# Shaping a Nanobody Interface on a DUF4367 Domain Protein

The target is a DUF4367 domain-containing protein from Eubacterium cellulosolvens, and the binder is a nanobody.

Target sequence: MKKKHFKTAVCAALIGSMLLASGCGDTKAVEASEFKTAMKKLGLEINDQSAEYKDQGADAVIVGYVKDEYQMELYHFKEKEQADQTYTKLTDQLIEGYEGTDGYSIEKKQANNKNTAVVTGDGNYFEAVLIDTTLVYGVTSNGSEHKDEIKKAFDEIGY

Starting nanobody: QVQLVETGGGLVQPGGSLRLSCTASGFTLSDYHTTWYRQAPGKQRELVAVIRSASNITNYTDSVRGRFTISRDNTKNMVYLQMNSLKPEDTAVYYCNVLLDDSWGQGTQVTVSS

Folding the sequences together gives this model.
């Protein structure tokens, strides 16, 4: 009997102790170069701010944007603890800033090594994804008319 | 050493206006998300407005939306907060800061009182 066709897809590696120790279903964080390439492919302008953040705990900061419309940001942190703290600070600020506004909603999700927060409010859309030490963040200008562009950007980097 | 200096505070009556300025030395503000915060006596510091580094996207808290405008002048390396229709509850010390920076300036006092 070969039951592997459906549940073996679960973690194909249920038998491999290394994969069980690593957390089955972990998502690989996008590299800064892959992010930059993906944003360029989608037509976003690139601003590499890594040098400006060198002394602030992030060794890569890449911004892809369409002026006045929407922006995708990548931060790679040297330390997991700082990545976690920055993600929490960002999401707490979004909640505090938009709770009670028209269209306010928040969705937080954790799956294995991936944390996702989506916050909407007052016609804005924010999506943050933390995988290990890499934070990717998308934000729209006024209105959610660029929400689909943010989602496409996350799809392009395999998120 | 990065330094952020806030200016432009003062005493105004309800309904009045003020324009705050944030000036940086030692770095270029347009390379950073710049945030205005405020802290009233006995309260925690709260976010007011953000201007994004590349796109110039702006975001506001609900309590100031429609009354306050954040803007940037890259030729002067300054970020502004235009505050209109001021209310007594806007009384606070206002600070500007950039993402990932734990350092805070002296701030600038805004007092809205009749």

Residues are numbered sequentially along each chain as shown, so nanobody positions may differ from those in standard antibody schemes.

## The site and the starting contacts

The site combines helices and strands. Its strands offer Val63, Tyr65, Tyr75, Phe77 and Phe126, and its helices offer Tyr53, Thr86 and Leu90. Charged groups sit among these, including Glu52, Glu73, Lys89 and Asp122.

In the starting nanobody, CDR1 reached Glu52, Tyr53 and Glu73 through Asp31, Tyr32 and His33. CDR2 lay across the strands, with Ile57 against Tyr70 and Thr140. In CDR3, Leu100 sat among Tyr53, Tyr75, Phe77 and Thr86 of the target, with Leu99 beside it against Tyr75. In the framework, Arg65 formed a salt bridge with target Asp122.

Every structure and every outcome below was computed from modelled interfaces; none was measured in an experiment. Each trial altered the best design so far and was compared with it.

## The CDR3 leucines and the edge of CDR2

Trial 1 combined two substitutions, Asn56Met in CDR2 and Leu100Tyr in CDR3. Together they were predicted to weaken binding greatly, so the starting design was kept. Asn56 had only grazed target Lys67 and Asp68, whereas Leu100 filled a largely apolar pocket formed by Tyr53, Tyr75, Phe77 and Thr86. The model found no dependable placement for the variant, so its new contacts are unknown. Tyrosine's extra bulk and polar hydroxyl may have suited that pocket poorly, but the trial cannot separate the two changes.

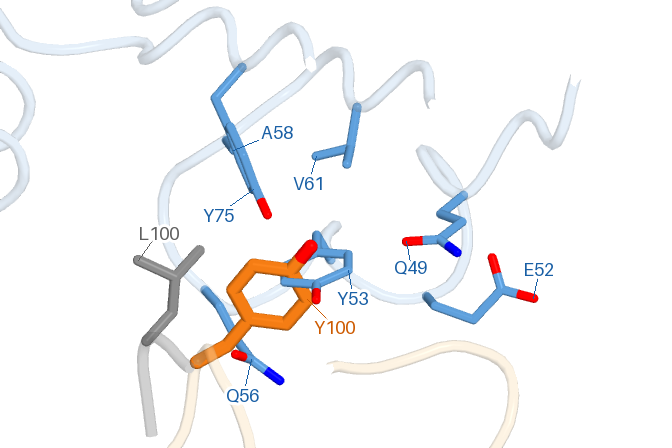
Leu100Tyr laid onto the earlier design's pose, near target Tyr53, Gln56 and Tyr75, with the old side chain in gray, the new one in orange and the target's residues in blue. In every panel, a dashed line is a polar contact in that particular model; only those that persist from model to model count as bonds in the text.

Trial 2 paired Ile57Phe in CDR2 with Leu99Ala in CDR3. Computed binding went down sharply, and the starting design stayed in place. Ile57 had rested against target Asp68, Glu69, Tyr70, Thr140 and Ser141, and Leu99 against Tyr75. Again the variant had no reliable modelled position. One substitution enlarged a side chain and the other cut one back, and either could have been costly.

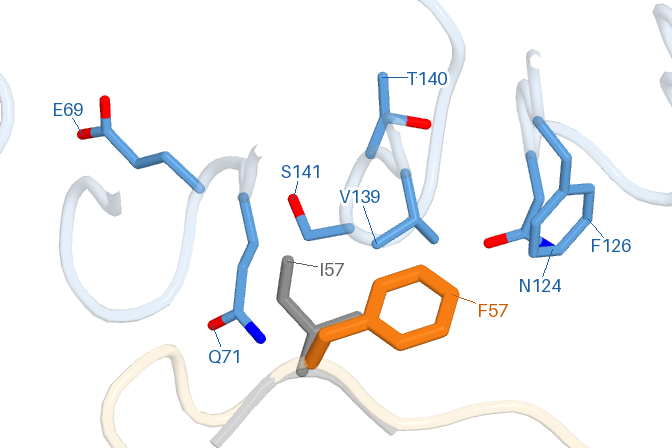
Ile57Phe laid onto the earlier design's pose, near target Glu69, Gln71, Val139, Thr140 and Ser141.

Trial 3 changed position 99 alone, with Leu99Asp. The variant came out far behind in the prediction and was not carried forward. Here the loss belongs to a single residue: Leu99 had made an apolar contact with target Tyr75, and the aspartate gave no trustworthy pose. A likely reason is that a charged carboxylate is a poor substitute for a greasy side chain against an aromatic ring.

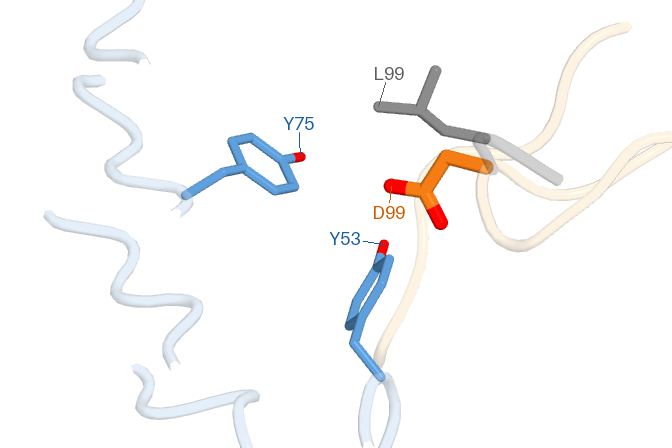
Leu99Asp laid onto the earlier design's pose, near target Tyr53 and Tyr75.

## The tip of CDR2

Trial 4 made two neighbouring substitutions, Ser53Leu and Ala54Val. The pair was predicted to strengthen binding and became the best design so far. Ser53 had hydrogen-bonded to target Gln49. Leu53 instead lay against Val63 and Glu73, while its backbone hydrogen-bonded to Gln71. Ala54 had touched only Tyr65; Val54 also reached Asn47, Gln49 and Val63. Nearby, nanobody Arg52 gave up a hydrogen bond to Tyr137 and gained a salt bridge with Glu73. The added apolar surface probably helped, though the share owed to each substitution is unknown.

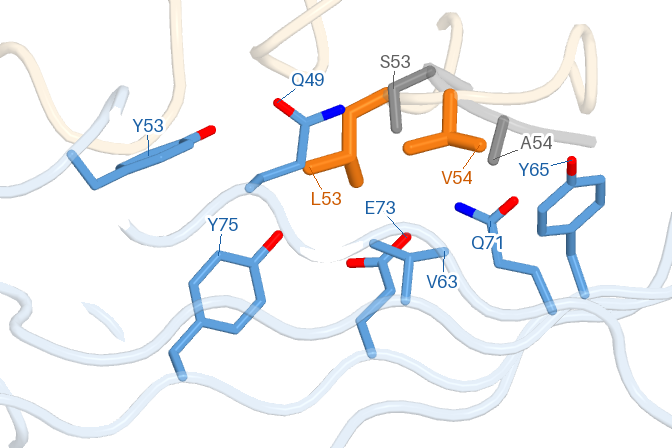
Ser53Leu and Ala54Val near target Gln49, Val63, Tyr65, Gln71 and Glu73.

Trial 5 joined Thr35Asn in CDR1 to Val54Ile in CDR2. It was predicted to destabilize the complex, and the trial 4 design was retained. Residue 35 only brushed target Gln93 before and after, and Ile54 kept all four of valine's neighbours: Asn47, Gln49, Val63 and Tyr65. The clearer change was at Arg52, which lost its salt bridge with Glu73 while gaining a hydrogen bond to Tyr137 and a contact with Val139. Losing that charge pairing may account for part of the drop.

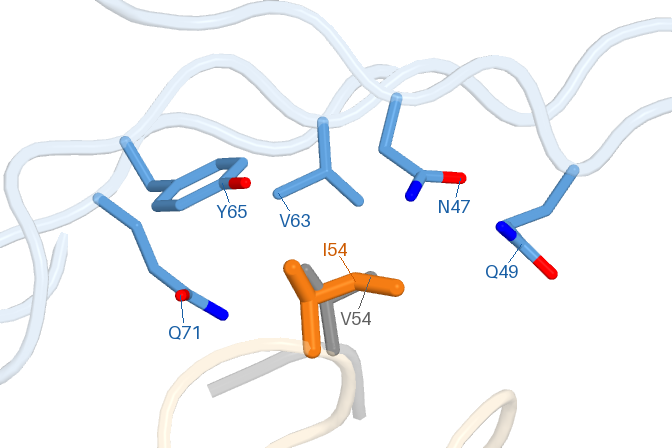
Val54Ile near target Asn47, Gln49, Val63 and Tyr65.

Trial 6 tested Val54Lys. Computed binding went down, and Val54 was kept. Lysine still touched target Asn47 and Tyr65 but no longer lay against Gln49 or Val63, and neighbouring Leu53 lost its contact with Glu73. Nanobody His33 gained hydrogen bonds to Glu73 and Tyr75, which did not make up the difference. The simplest inference is that a long, charged chain covers Val63 less well than a compact apolar one.

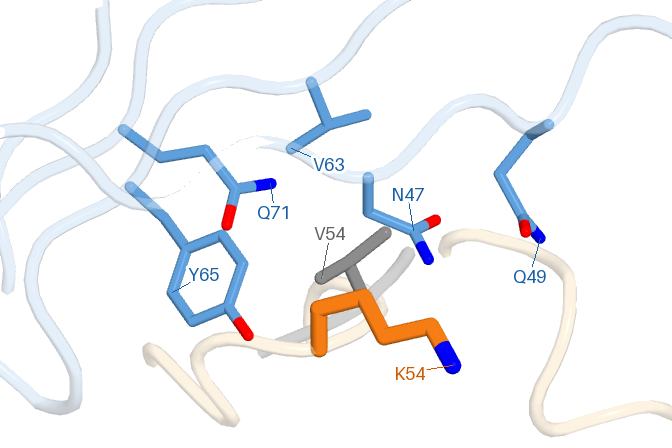
Val54Lys near target Asn47, Gln49, Val63 and Tyr65.

## The strand-facing side of CDR2

Trial 7 replaced one residue, Ile57Lys. It was predicted to weaken binding greatly, so isoleucine remained. In the best design so far, Ile57 nestled against target Tyr70, Gln71, Thr140 and Ser141. No dependable pose emerged with lysine. The side chain had been held by contact rather than by charge pairing, so a positive charge probably lost that fit without gaining a partner.

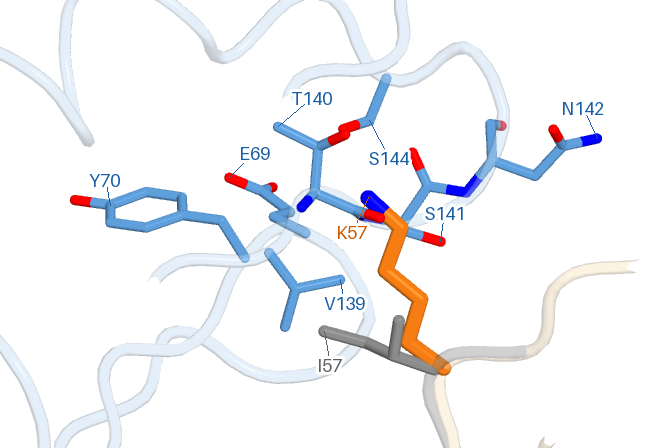
Ile57Lys laid onto the earlier design's pose, near target Tyr70, Val139, Thr140 and Ser141.

Trial 8 coupled Asp31Glu in CDR1 with Ile57Arg in CDR2. The variant fell far behind in the prediction, and neither substitution was carried forward. Asp31 had lain against Gln49 and Glu52 of the target, close to the like charge of Glu52, with its backbone hydrogen-bonded to Tyr53. Ile57 had the same neighbours as in trial 7. The model could not place the new residues reliably. Arginine, like lysine, puts a positive charge where an apolar side chain had fitted, but the effect of Asp31Glu cannot be separated out.

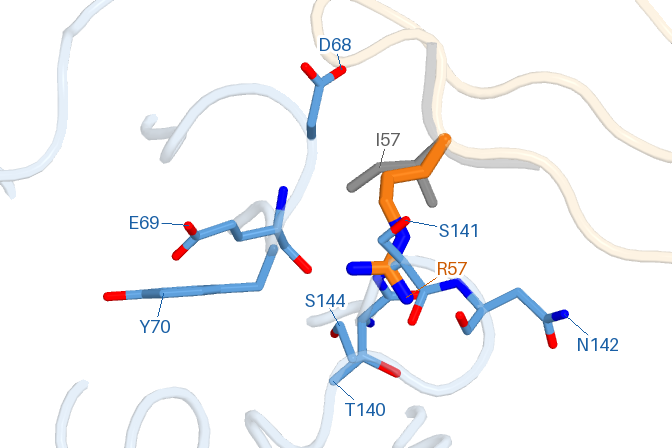
Ile57Arg laid onto the earlier design's pose, near target Asp68, Tyr70, Thr140 and Ser141.

Trial 9 brought together Asn59Phe in CDR2 and Leu99Lys in CDR3. Computed binding dropped steeply, leaving the best design so far unchanged. Asn59 had rested on target Phe126. Leu99 had lain against Tyr75, Thr86 and Leu90, with its backbone hydrogen-bonded to Lys89. The variant's pose was too uncertain to read new contacts from. Lysine at 99 would bring a positive charge near that of Lys89, a plausible source of trouble, although the part played by phenylalanine remains open.

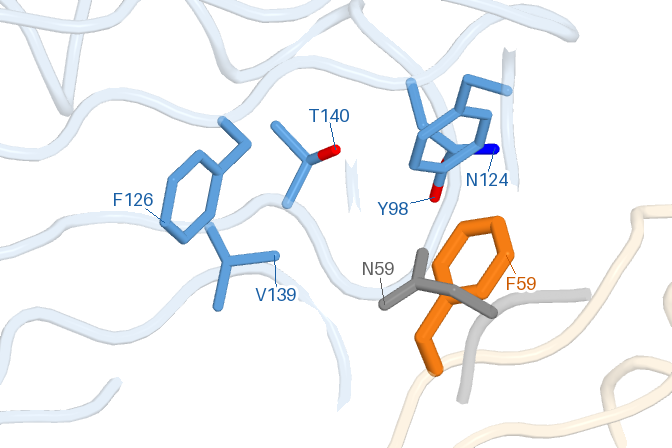
Asn59Phe near target Tyr98, Asn124, Phe126 and Thr140.

## Residues 53 and 54 revisited

Trial 10 tried Val54Phe. The prediction was essentially level with the best design so far, which was kept. Phenylalanine touched the same four target residues as valine: Asn47, Gln49, Val63 and Tyr65. Around it, Leu53 lost its contacts with Val63 and Glu73, while Tyr32 gained a hydrogen bond to Gln56 and His33 one to Glu73. These gains and losses may roughly have cancelled out.

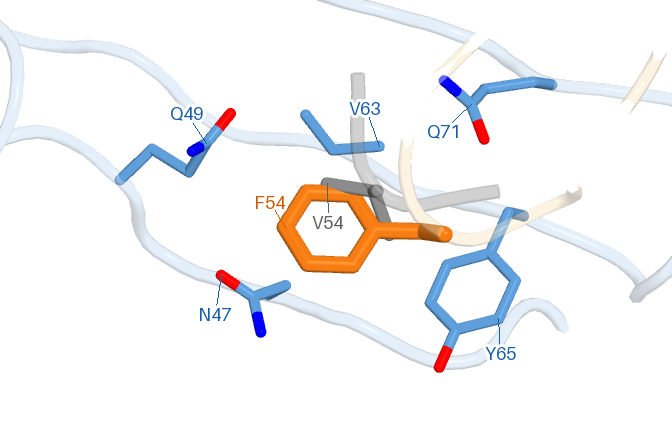
Val54Phe near target Asn47, Gln49, Val63 and Tyr65.

Trial 11 examined Leu53Gly. This substitution was predicted to destabilize the complex, and Leu53 stayed. Leucine had covered target Val63 and Glu73 and held Gln71 through a backbone hydrogen bond; glycine merely grazed Gln71. Arg52 also lost its salt bridge with Glu73, and Asp31 its contact with Glu52. Removing the side chain probably cost apolar contact directly, since glycine has nothing to put in its place.

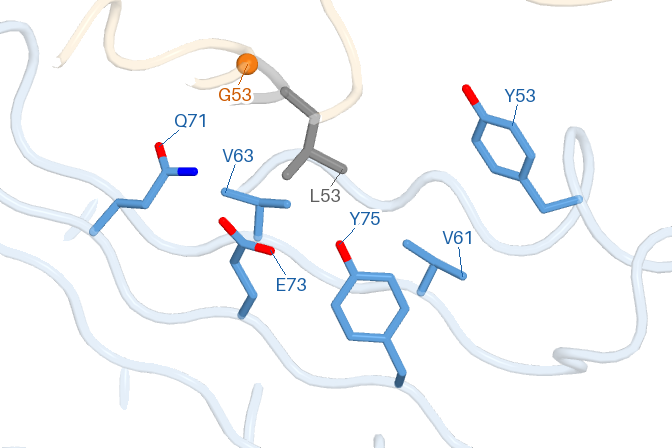
Leu53Gly near target Val63, Gln71, Glu73 and Tyr75.

Trial 12 combined Leu53Tyr with Leu100Arg in CDR3. The pair came out far behind in the prediction and was dropped. Leu53 had the contacts just described, and Leu100 was packed among Tyr53, Gln56, Phe77 and Thr86 of the target. No trustworthy placement was found for either new side chain. Putting a charged arginine into Leu100's mostly apolar surroundings is a likely problem, but the loss cannot be assigned to one residue.

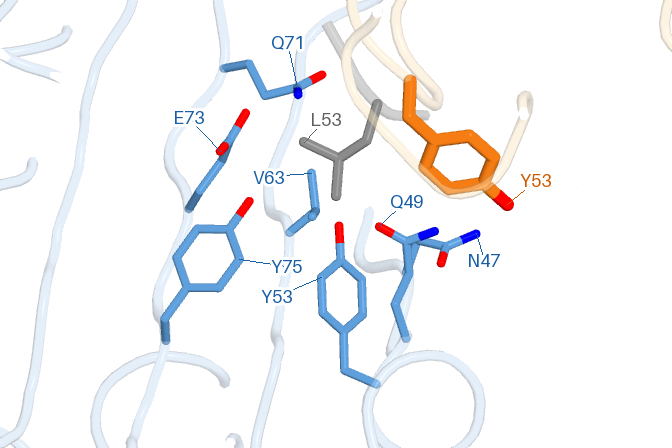
Leu53Tyr near target Gln49, Tyr53, Val63, Gln71 and Glu73.

## CDR1 and its CDR3 neighbour

Trial 13 made a single aromatic exchange, Tyr32Trp. Computed binding went up, and Trp32 was carried forward in the new best design so far. Both side chains lay against the same target residues, Tyr53 and Gln56. Tryptophan's larger aromatic surface may have made more of that contact, though the list of neighbours alone does not show why.

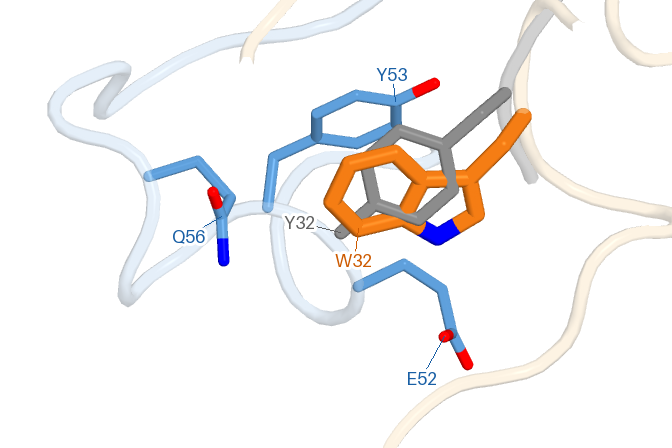
Tyr32Trp near target Glu52, Tyr53 and Gln56.

Trial 14 matched Thr28Asn in CDR1 with Leu99Tyr in CDR3. The double variant was predicted to weaken binding, and the trial 13 design stood. Residue 28 had no steady contact with the target in either form. Leu99 had lain against Thr86, Lys89 and Leu90, with a backbone hydrogen bond to Lys89; Tyr99 touched Tyr75 and Thr86 instead. Asn97, Val98 and Asp101 also lost their hydrogen bonds to Lys89. The bulkier, more polar tyrosine may have disturbed this part of CDR3.

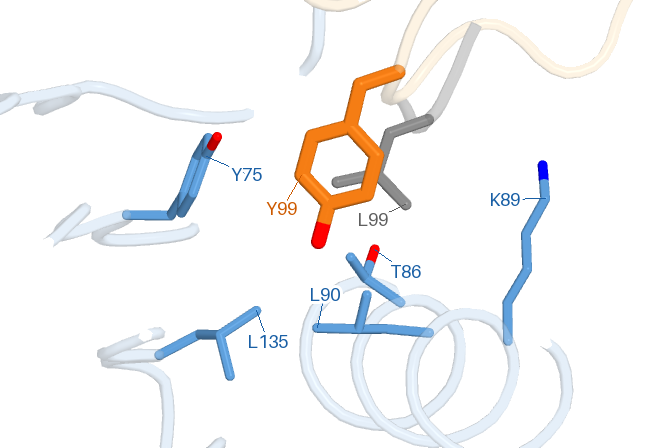
Leu99Tyr near target Tyr75, Thr86, Lys89 and Leu90.

Trial 15 altered two adjacent CDR1 residues, Trp32Ser and His33Asp. Together they were predicted to strengthen binding by a large margin, and both entered the new best design so far. Trp32 had lain against target Tyr53 and Gln56, whereas Ser32 only skimmed Tyr53. Residue 33 made little contact in either form. Nanobody Phe27 now rested on Tyr53 and Gln56, and Arg52 gained a hydrogen bond to Tyr75. Asp31 lost its contact with Gln49 and its backbone hydrogen bond to Tyr53, but also moved out of the like-charge proximity to Glu52. The small serine may have left room for Phe27, yet the contacts do not fully explain so large a gain, nor do they divide it between the two substitutions.

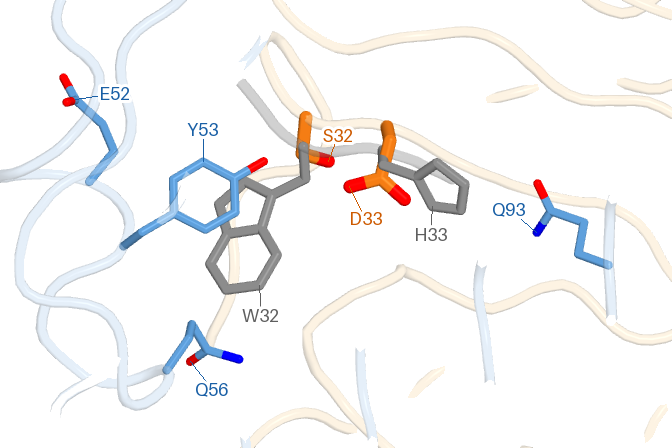
Trp32Ser and His33Asp near target Glu52, Tyr53, Gln56 and Gln93.

## The far side of CDR2 and the CDR1 edge

Trial 16 introduced Ile57Val and Thr58Asn together. The prediction barely moved, and the trial 15 design was kept. Ile57 had touched target Tyr70, Gln71 and Ser141; Val57 kept these and added Asp68, Val139 and Thr140. Thr58 had only grazed Asn142, while Asn58 formed backbone hydrogen bonds to Ser141 and Asn142. The longer list of contacts brought no clear advantage, and the model does not show why.

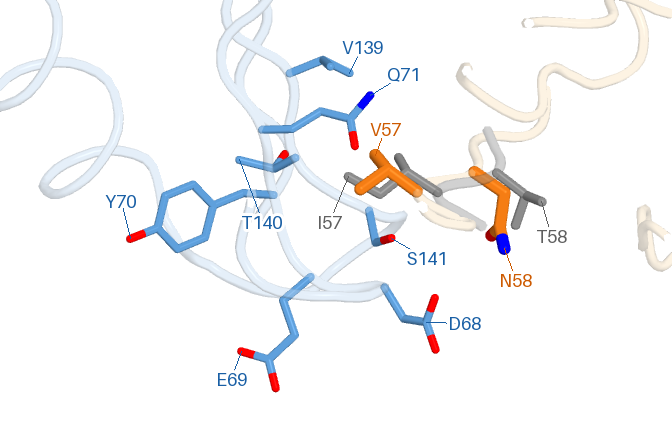
Ile57Val and Thr58Asn near target Tyr70, Gln71, Val139, Thr140 and Ser141.

Trial 17 tested Asp31Tyr. Computed binding went down, so Asp31 was retained. Aspartate had barely met target Gln49, and tyrosine lay squarely against it. More contact therefore accompanied a poorer prediction, and nothing in the contacts accounts for that.

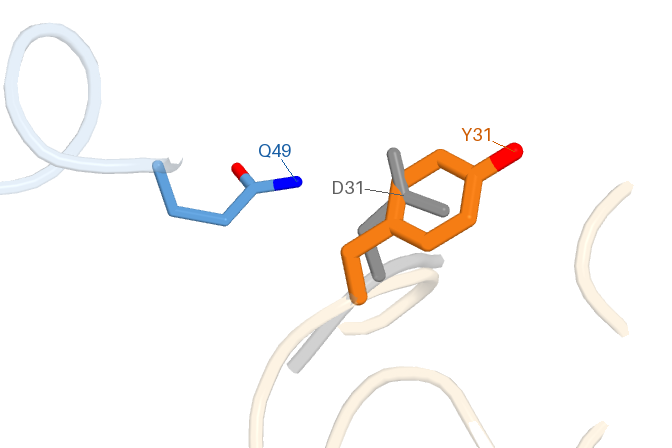
Asp31Tyr near target Gln49.

## The final design

The overall best was the design from trial 15, which differs from the starting nanobody by Tyr32Ser, His33Asp, Ser53Leu and Ala54Val. It was predicted to bind far more strongly than the start, though whether it binds at all is untested.

Final nanobody: QVQLVETGGGLVQPGGSLRLSCTASGFTLSDSDTTWYRQAPGKQRELVAVIRLVSNITNYTDSVRGRFTISRDNTKNMVYLQMNSLKPEDTAVYYCNVLLDDSWGQGTQVTVSS

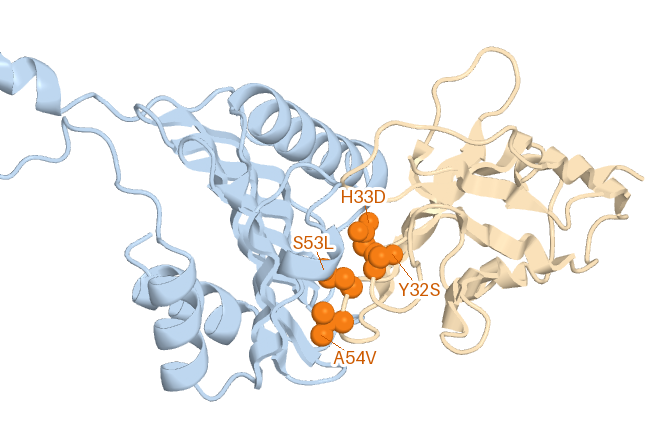
The whole final complex, with the target in pale blue, the binder in pale orange and the side chains that differ from the start as orange spheres.

## What this target wants from a binder

The predictions favor apolar side chains at the centre of the interface. At nanobody position 99, leucine suits the surface around Thr86, Lys89 and Leu90: aspartate alone was very costly, and alanine, lysine and tyrosine all appeared in losing pairs. Leu100 fills the pocket lined by Tyr53, Tyr75, Phe77 and Thr86. Tyrosine and arginine there also accompanied large losses, but always beside another substitution, so that lesson is less certain.

In CDR2, leucine at 53 is favored over glycine against Val63 and Glu73. Position 54 favors a compact apolar residue near Val63 and Tyr65; valine and phenylalanine were about equal, lysine was worse, and isoleucine was worse in a pair. Position 57 favors isoleucine, with valine seemingly tolerated, and lysine there is best avoided. Arg52 is worth preserving for its salt bridge with Glu73, as is Arg65 for its own with Asp122, although neither was substituted.

In CDR1, the predictions favor serine at 32 together with aspartate at 33, leaving Phe27 against Tyr53 and Gln56. Tryptophan beat tyrosine at 32 in the earlier setting, so the best choice there appears to depend on its neighbours. Aspartate is favored over tyrosine at 31.

The main things to avoid are charge in the apolar contacts and the assumption that more contact means a better design. Several variants kept or added contacts without any predicted gain.